# Fitting a nanobody to a Clostridium protein

The starting design was a nanobody set against a Clostridium target, a large polyvalent protein associated domain-containing protein. The sequence used may be just one domain of it.

Target sequence: MKIRLCYRVEKEAGWGEDEHGNPTEVYSCVKLDCKTYNIPKQEYKELVEAGKKLTAVSFNIDEDLVTPITLNEYLDNMEEEQ

Starting nanobody: QVQLVESGGGLVQAGGSLRLSCAASRSGTIFAYVGWYRQAPGKQRELVADILTPRNTNYADSVKGRFTIARDNAKNTAYLQMNSLKPEDTAVYYCNAIVEQEEDWYLWGQGTQVTVSS

Structure prediction before any mutation:
């Protein structure tokens, strides 16, 4: 089973910048394979927290600057980029 | 298929030590995230310790100073060293990991029993 964990990296992290030099949020997903098709709510919450920590390490930032988001929010913020 | 295999559990007297191991079943497996969880009968599962990089480790308050998490990527193994064990440490301990192989995998071990007698 494929799982997509999506995150917003807050603009305070300093990773995002628009065409005018203003800080912006950056959006990222962690894509994982899972052996089970039936993930309990508690296990899913633990997985979301693990993905948040991985994202923070990847961006070299505090995890407080990483916010779990829905796939819809992730997709809505990608459409103008190439 | 890659699997996580825990070992090192058992019966130990209070004040004793155990080292739990979590081995990936395939060579070349890289641990991106390892968490050790525990669950006592009638209790919710709780995070005991996790490690993302050699410099990024976290511990539950109840185990700080007594437990040490580590990983050895050359051996495809993660460890939980448990010292100064107490009866309240009695639980089934689970290894949880995100591993990098051809794809990133989210895996749970089957658990290993730790029993601390007073």
């Amino acid at each position: 089973m494929k799982i997509r964990l999506c995150y917003r990296v807050e603009k305070e992290a300093g990773w995002g910048e628009d065409e005018h030099g203003n800080p912006t949020e950056v959006y990222s997903c962690v894509k994982l394979d899972c052996k089970t098709y039936n993930i309990p709510k508690q296990e899913y919450k633990e997985l979301v927290e693990a993905g948040k920590k991985l994202t923070a390490v990847s961006f070299n930032i505090d995890e407080d600057l990483v916010t779990p988001i829905t796939l819809n929010e992730y997709l809505d913020n990608m459409e103008e980029e190439q | 298929q890659v699997q996580l295999v825990e070992s090192g559990g058992g019966l130990v007297q209070a004040g004793g030590s155990l080292r739990l191991s979590c081995a990936a079943s395939r060579s070349g497996t890289i641990f991106a995230y390892v968490g050790w969880y525990r669950q006592a009968p009638g209790k919710q599962r709780e995070l005991v310790a996790d490690i993302l990089t050699p410099r990024n480790t976290n511990y539950a308050d109840s185990v700080k100073g007594r437990f040490t998490i580590a990983r050895d990527n050359a051996k495809n193994t993660a460890y939980l060293q448990m010292n100064s064990l107490k009866p309240e440490d009695t639980a089934v301990y689970y290894c949880n990991a995100i591993v990098e192989q051809e794809e990133d995998w989210y895996l749970w071990g089957q658990g290993t029993q730790v029993t601390v007698s007073s």

Every structure and every effect on binding here was computed, not measured. Residues are numbered sequentially along each chain, without an antibody numbering scheme.

The nanobody's third binding loop, CDR3, lay along a target strand, with binder Asp104 and Tyr106 making backbone hydrogen bonds to target Asp33. Around that pairing, binder Ile98, Trp105 and Tyr106 pressed against the strand and nearby helical surface. Binder Tyr33 in CDR1 and Leu52 in CDR2 covered the helical stretch from target Ala50 to Val57. Salt bridges joined binder Arg45, Asp50 and Glu103 to target Glu46, Lys53 and Lys2, respectively.

## 1. Ile98 to Trp, Trp105 to Arg and Tyr106 to His

The first design changed Ile98 to Trp, Trp105 to Arg and Tyr106 to His, all in CDR3. Its predicted grip loosened sharply compared with the start, which was retained. The original side chains had covered target residues including Leu32, Lys35, Leu47 and Leu54. The variant could not be placed reliably, and no single mutation could be blamed.

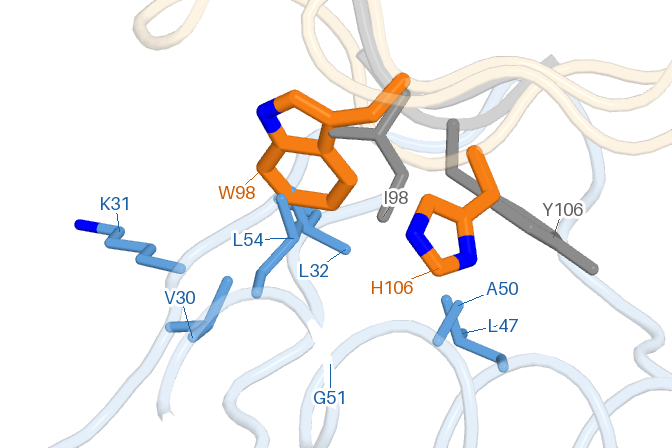
Tyr106 to His and Ile98 to Trp are overlaid on the earlier pose, with old side chains gray, new ones orange and target residues, including Leu32, Leu47 and Leu54, blue. These views use one predicted model apiece and draw its polar contacts as dashes; a bond that most other predictions lack is treated as absent in the text.

## 2. Trp105 to Arg

Bearing Trp105 to Arg alone, the nanobody was predicted to bind far less strongly than the start, so the mutation was dropped. The tryptophan had rested against target Asp33 and Lys35, while the arginine variant had no dependable pose. Arginine could in principle pair with the aspartate, but losing a broad ring and putting positive charge beside the lysine may have cost more.

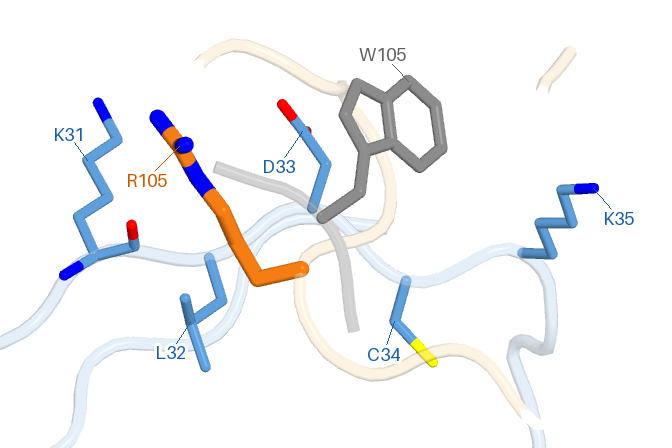
Trp105 to Arg is overlaid on the earlier pose beside target Lys31 through Lys35.

## 3. Leu52 to Val

With Leu52 to Val in CDR2, predicted binding was far stronger, making this the best design so far. Leucine had touched target Lys53, Leu54 and Val57, and valine kept Lys53 and Val57. Elsewhere, binder Asn56 now reached target Val57 and binder Tyr106 reached target Ile39. The shorter hydrophobic side chain may have let the nanobody settle more snugly against the helix.

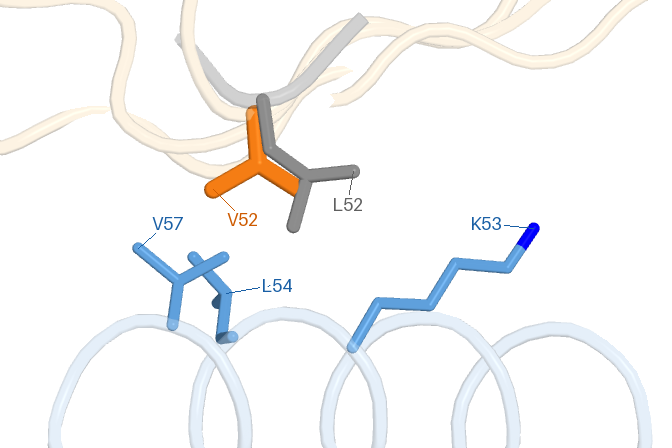
Leu52 to Val is shown against target Lys53, Leu54 and Val57.

## 4. Ala32 to Ser

Ala32 to Ser in CDR1 was computed to be roughly neutral for affinity, and alanine stayed. Both side chains only grazed target Leu54, so the added hydroxyl apparently had little to gain or disturb.

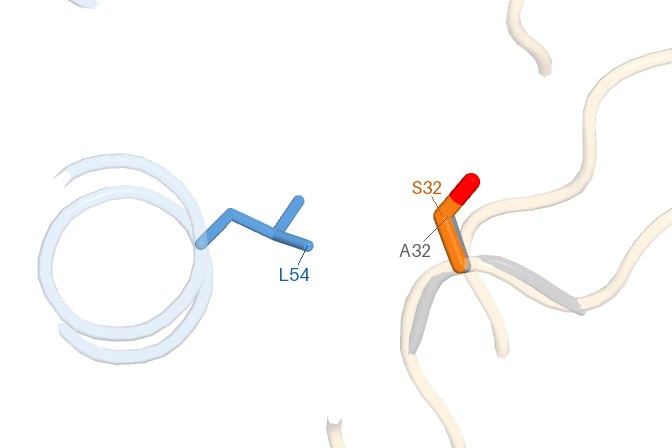
Binder Ala32 to Ser is shown near target Leu54.

## 5. Tyr33 to Pro

The modelled grip of the Tyr33 to Pro variant loosened greatly, and it was set aside. The CDR1 tyrosine had lain against target Ala50 and Leu54, but no trustworthy placement emerged with proline. Proline removes the aromatic surface and restricts the backbone, and either could have hurt.

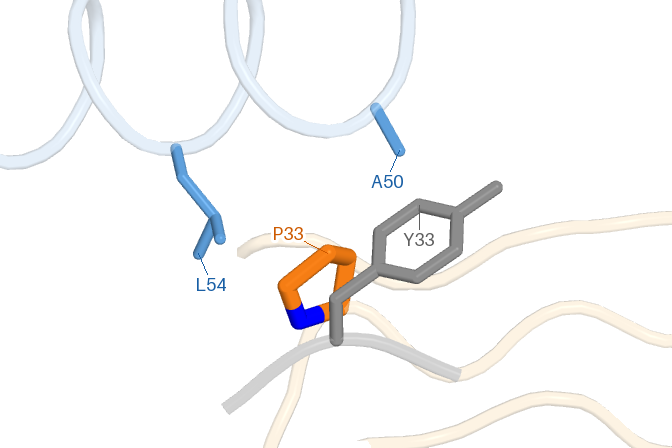
Binder Tyr33 to Pro is overlaid on the earlier pose by target Ala50 and Leu54.

## 6. Glu103 to Asp

Carrying Glu103 to Asp in CDR3, the nanobody was expected to bind with about unchanged strength, so glutamate remained. It had formed a salt bridge to target Lys2 while touching the similarly negative target Asp33. The shorter aspartate lost the bridge and the packing but still held its charge near Asp33. That suggested the bridge had been worth little.

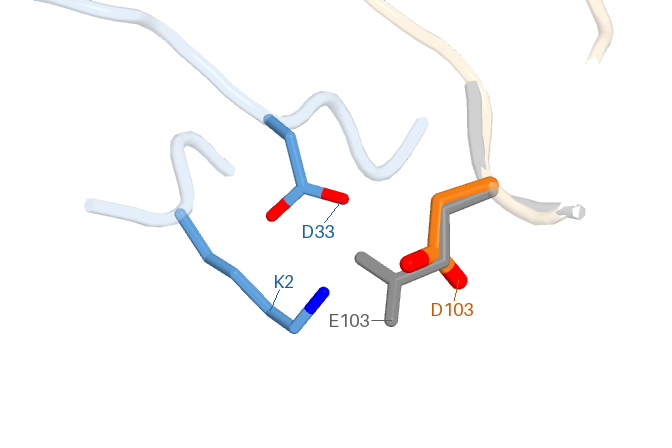
Glu103 to Asp is shown with target Lys2 and Asp33.

## 7. Val52 to Gln

With Val52 to Gln in place, predicted binding was far weaker than for the best design so far, which kept its valine. That residue had nestled against target Lys53 and Val57, whereas the glutamine variant's position was uncertain. Together with the leucine result, this suggested a site suited to a compact, nonpolar side chain.

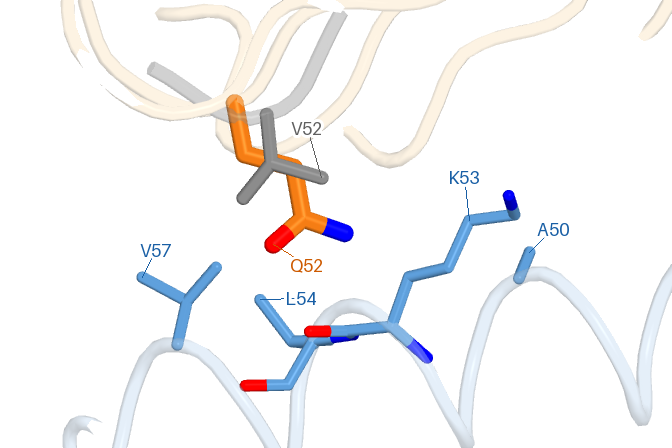
Val52 to Gln is shown beside target Ala50, Lys53, Leu54 and Val57.

## 8. Glu103 to Asn

Glu103 to Asn was predicted to enhance affinity, and it joined Val52 in the best design so far. Asparagine gave up the salt bridge to target Lys2 and formed a hydrogen bond to target Asp33. Unlike the similarly sized aspartate, it also removed the negative charge beside that residue, so relief of repulsion was a plausible reason for the gain.

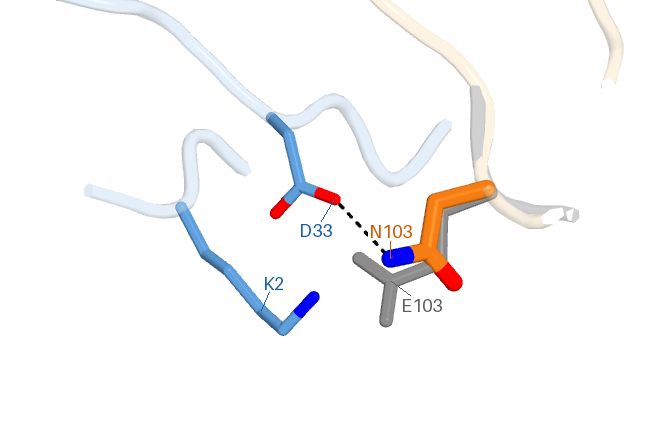
Glu103 to Asn is shown with target Lys2 and Asp33.

## 9. Val52 to Met, Asp104 to His and Tyr106 to Met

This design combined Val52 to Met, Asp104 to His and Tyr106 to Met. Its computed grip slackened greatly, and none of the mutations was kept. Beforehand, Val52 had touched the target helix and Asp104 had paired with the strand. Binder Tyr106 had sat among target Leu32, Ile39 and Leu47 and made a hydrogen bond to Glu43. The variant gave no reliable pose, so crowding at position 52 and loss of the tyrosine ring were only possible explanations.

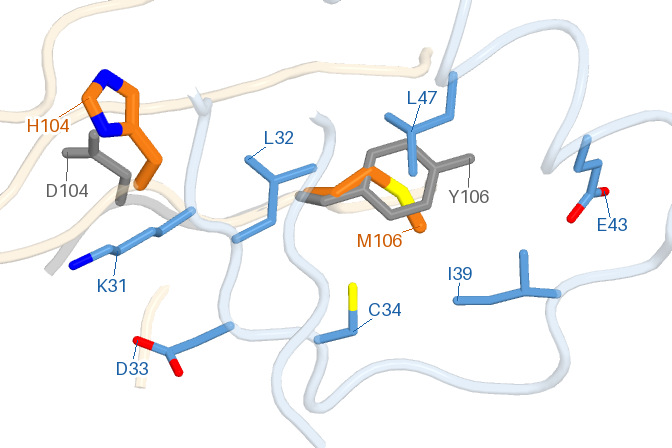
Tyr106 to Met and Asp104 to His are shown near target Leu32, Asp33, Ile39, Glu43 and Leu47.

## 10. Thr53 to Ser, Ile98 to Ala and Tyr106 to Asn

Bearing Thr53 to Ser, Ile98 to Ala and Tyr106 to Asn, the nanobody was predicted to bind far less strongly, and the design was discarded. Thr53 in CDR2 had touched target Val57, Ile98 had spanned target Leu32 and Leu54, and Tyr106 had lain between strand and helix. All three side chains shrank, probably removing useful packing, though the modelled complex was too uncertain to show how.

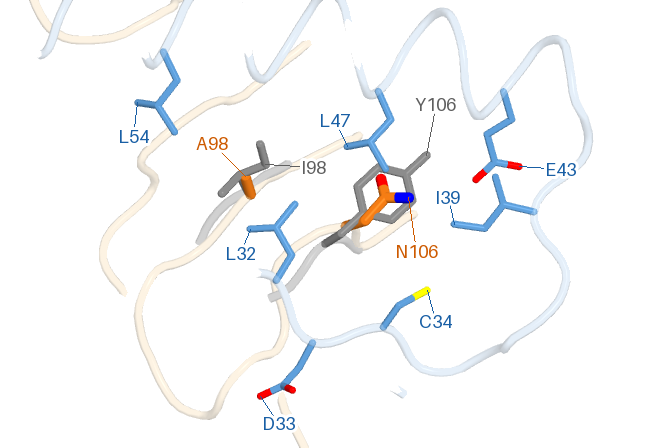
Tyr106 to Asn and Ile98 to Ala are overlaid on the earlier pose near target Leu32, Ile39, Glu43, Leu47 and Leu54.

## 11. Asn103 to Thr

With Asn103 to Thr, modelled binding was about the same as for the best design so far, and asparagine stayed. Threonine also made a hydrogen bond to target Asp33. These uncharged, polar side chains seemed interchangeable here despite their different shapes.

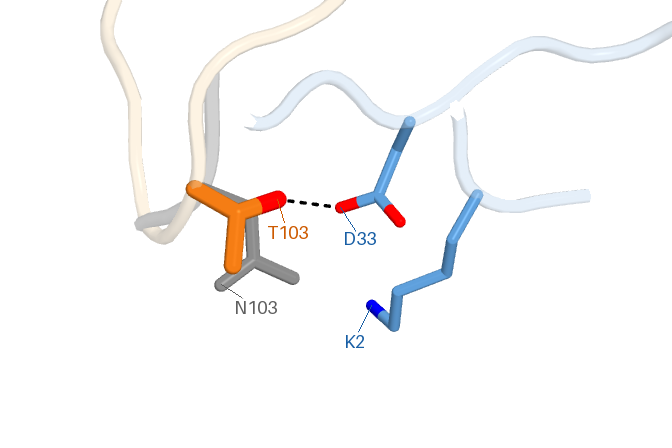
Asn103 to Thr is shown with target Lys2 and Asp33.

## 12. Tyr106 to Leu

Tyr106 to Leu was computed to reduce affinity severely and was not adopted. Leucine preserved the backbone hydrogen bond to target Asp33 and the contact with Leu47, but lost target Leu32, Ile39 and Glu43. Nearby, binder Leu107 came away from target Lys35, and binder Trp108 lost its hydrogen bond to target Glu43. Hydrophobicity alone appeared insufficient: tyrosine's reach, flat ring and hydroxyl probably helped seat this whole end of CDR3.

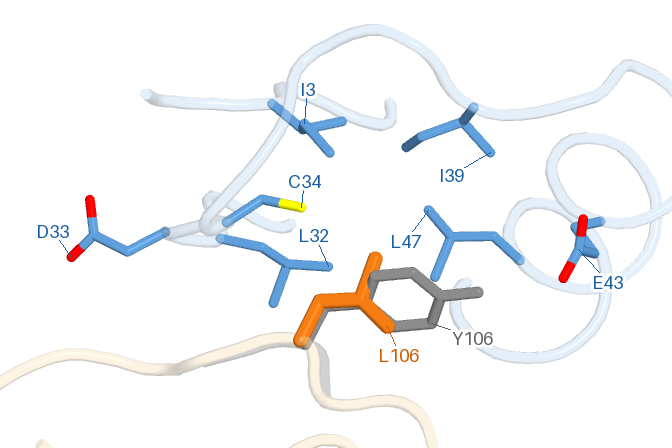
Tyr106 to Leu is shown among target residues including Leu32, Asp33, Ile39, Glu43 and Leu47.

## 13. Thr53 to Gly, Asp104 to Gln and Trp105 to Tyr

The predicted grip of the design with Thr53 to Gly, Asp104 to Gln and Trp105 to Tyr loosened, so it was passed over. Glycine lost threonine's contact with target Val57. Gln104 kept the backbone bond to target Asp33, an interaction that does not use the side chain. Tyr105 still touched Asp33 but no longer reached target Cys34 or Lys35, although binder Tyr106 picked up Cys34. Reduced packing at position 53, position 105 or both could explain the decline.

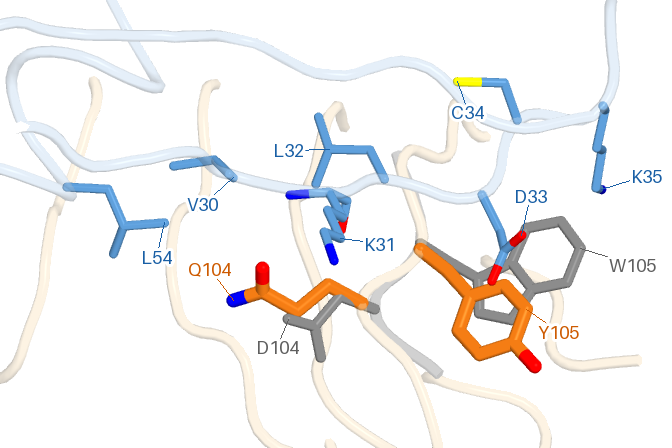
Asp104 to Gln and Trp105 to Tyr are shown with target Val30 through Lys35 and Leu54.

## 14. Ala32 to Leu, Asn58 to Asp and Glu100 to Arg

Carrying Ala32 to Leu, Asn58 to Asp and Glu100 to Arg, the nanobody was predicted to bind more strongly, and all three entered the best design so far. The new CDR1 leucine pressed against target Leu54, which alanine had only brushed. In CDR2, Asp58 turned a glancing contact with target Lys53 into a salt bridge, though it also lay near the negative target Glu63. Position 100 in CDR3 had no lasting contact before or after. The added packing and salt bridge were plausible contributors, but no mutation was tested alone.

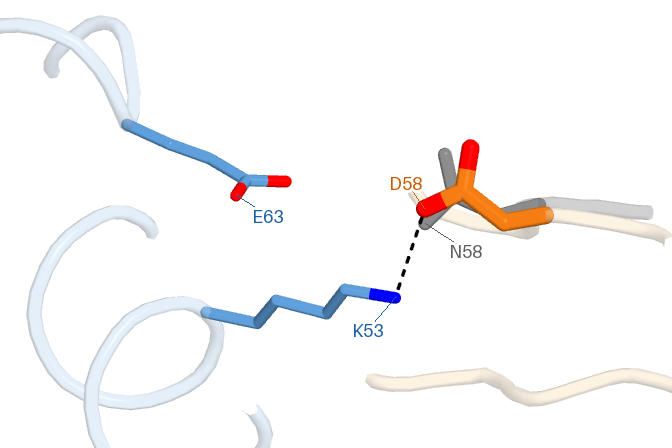
Asn58 to Asp is shown with target Lys53 and Glu63.

## 15. Tyr33 to Asp

With Tyr33 to Asp in place, computed binding was far weaker than for the best design so far, so tyrosine remained. Aspartate scarcely reached target Ala50, where the ring had rested. Packing was also lost between binder Tyr37, Asp50 and Asn56 and target Glu46, Lys53 and Val57, respectively. As with proline, removing the ring seemed to unsettle the wider interface, and a charge would be poorly suited to this nonpolar patch.

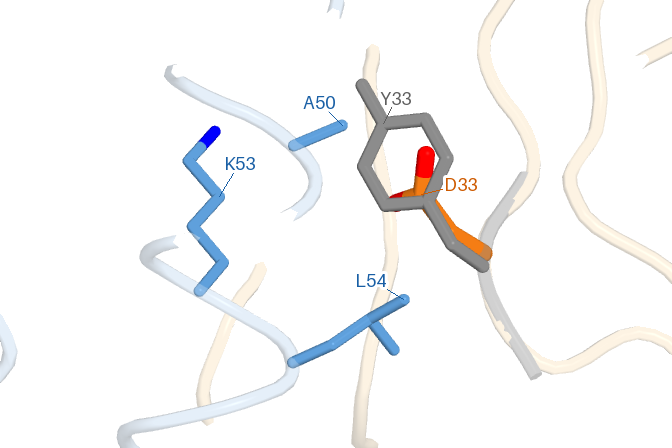
Binder Tyr33 to Asp is shown beside target Ala50, Lys53 and Leu54.

## 16. Gln101 to Arg

Gln101 to Arg was predicted to be essentially neutral for affinity and was not carried forward. Neither side chain made a persistent contact with the target, which probably explained why this CDR3 position tolerated a new charge.

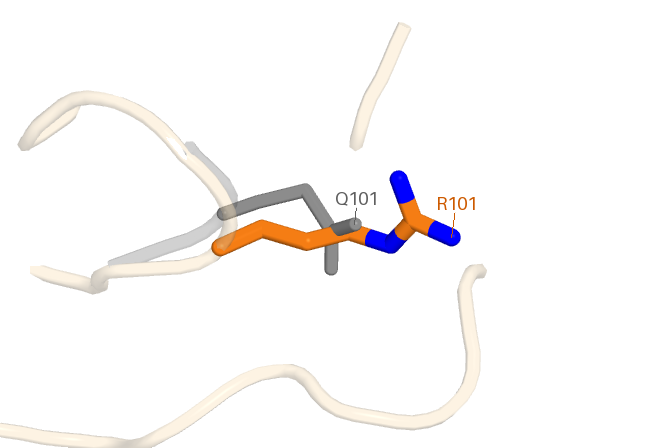
Gln101 to Arg is shown with no target residue close enough to draw.

## 17. Asn103 to Gly

The modelled grip of the Asn103 to Gly variant neither tightened nor loosened appreciably, and asparagine was retained. Glycine lost the hydrogen bond to target Asp33 and made no regular contact in its place. Since glycine and threonine both matched asparagine, while aspartate matched glutamate, the earlier gain here probably came from removing negative charge more than from adding a hydrogen bond.

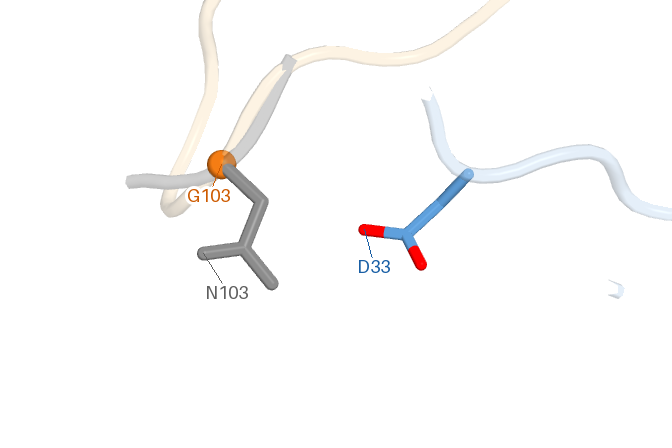
Asn103 to Gly is shown beside target Asp33.

## What this target wants from a binder

The best design overall was design 14, with predicted binding far stronger than the start. It carried Ala32 to Leu, Leu52 to Val, Asn58 to Asp, Glu100 to Arg and Glu103 to Asn, and its interface was modelled with confidence.

Final nanobody: QVQLVESGGGLVQAGGSLRLSCAASRSGTIFLYVGWYRQAPGKQRELVADIVTPRNTDYADSVKGRFTIARDNAKNTAYLQMNSLKPEDTAVYYCNAIVRQENDWYLWGQGTQVTVSS

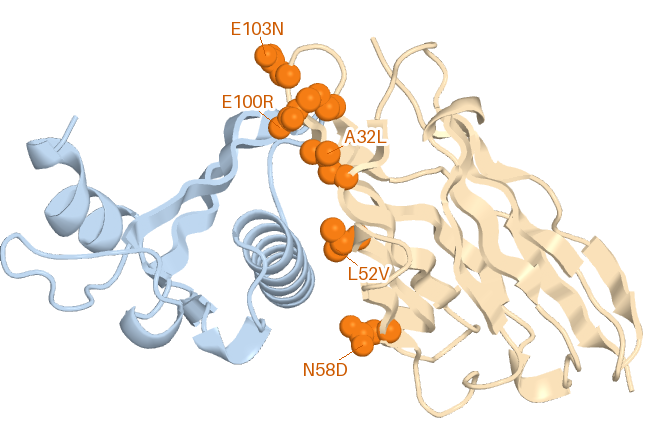
The final complex is shown with the target pale blue, the binder pale orange and side chains that differ from the start as orange spheres.

Along the target strand, the predictions favored backbone pairing with Asp33, supported by large aromatic side chains. Binder Trp105 covered target Asp33 and Lys35, while binder Tyr106 reached target Leu32, Ile39, Glu43 and Leu47. Binder position 103 did best uncharged. Hydrophobic binder Ile98 linked strand and helix, although its contribution was never isolated.

Along the helix, they favored the binder's aromatic Tyr33 over target Ala50 and its compact Val52 against target Lys53, Leu54 and Val57. Leucine at binder position 32 and aspartate at 58 were favored as part of a group with Arg100. The salt bridges from binder Arg45 and Asp50 to target Glu46 and Lys53 remained in the final design but went untested.

The predictions argued against proline or aspartate at binder position 33, longer side chains at 52, negative charge at 103, arginine at 105 and leucine at 106. They favored keeping the aromatic contacts intact and adjusting size and charge around them.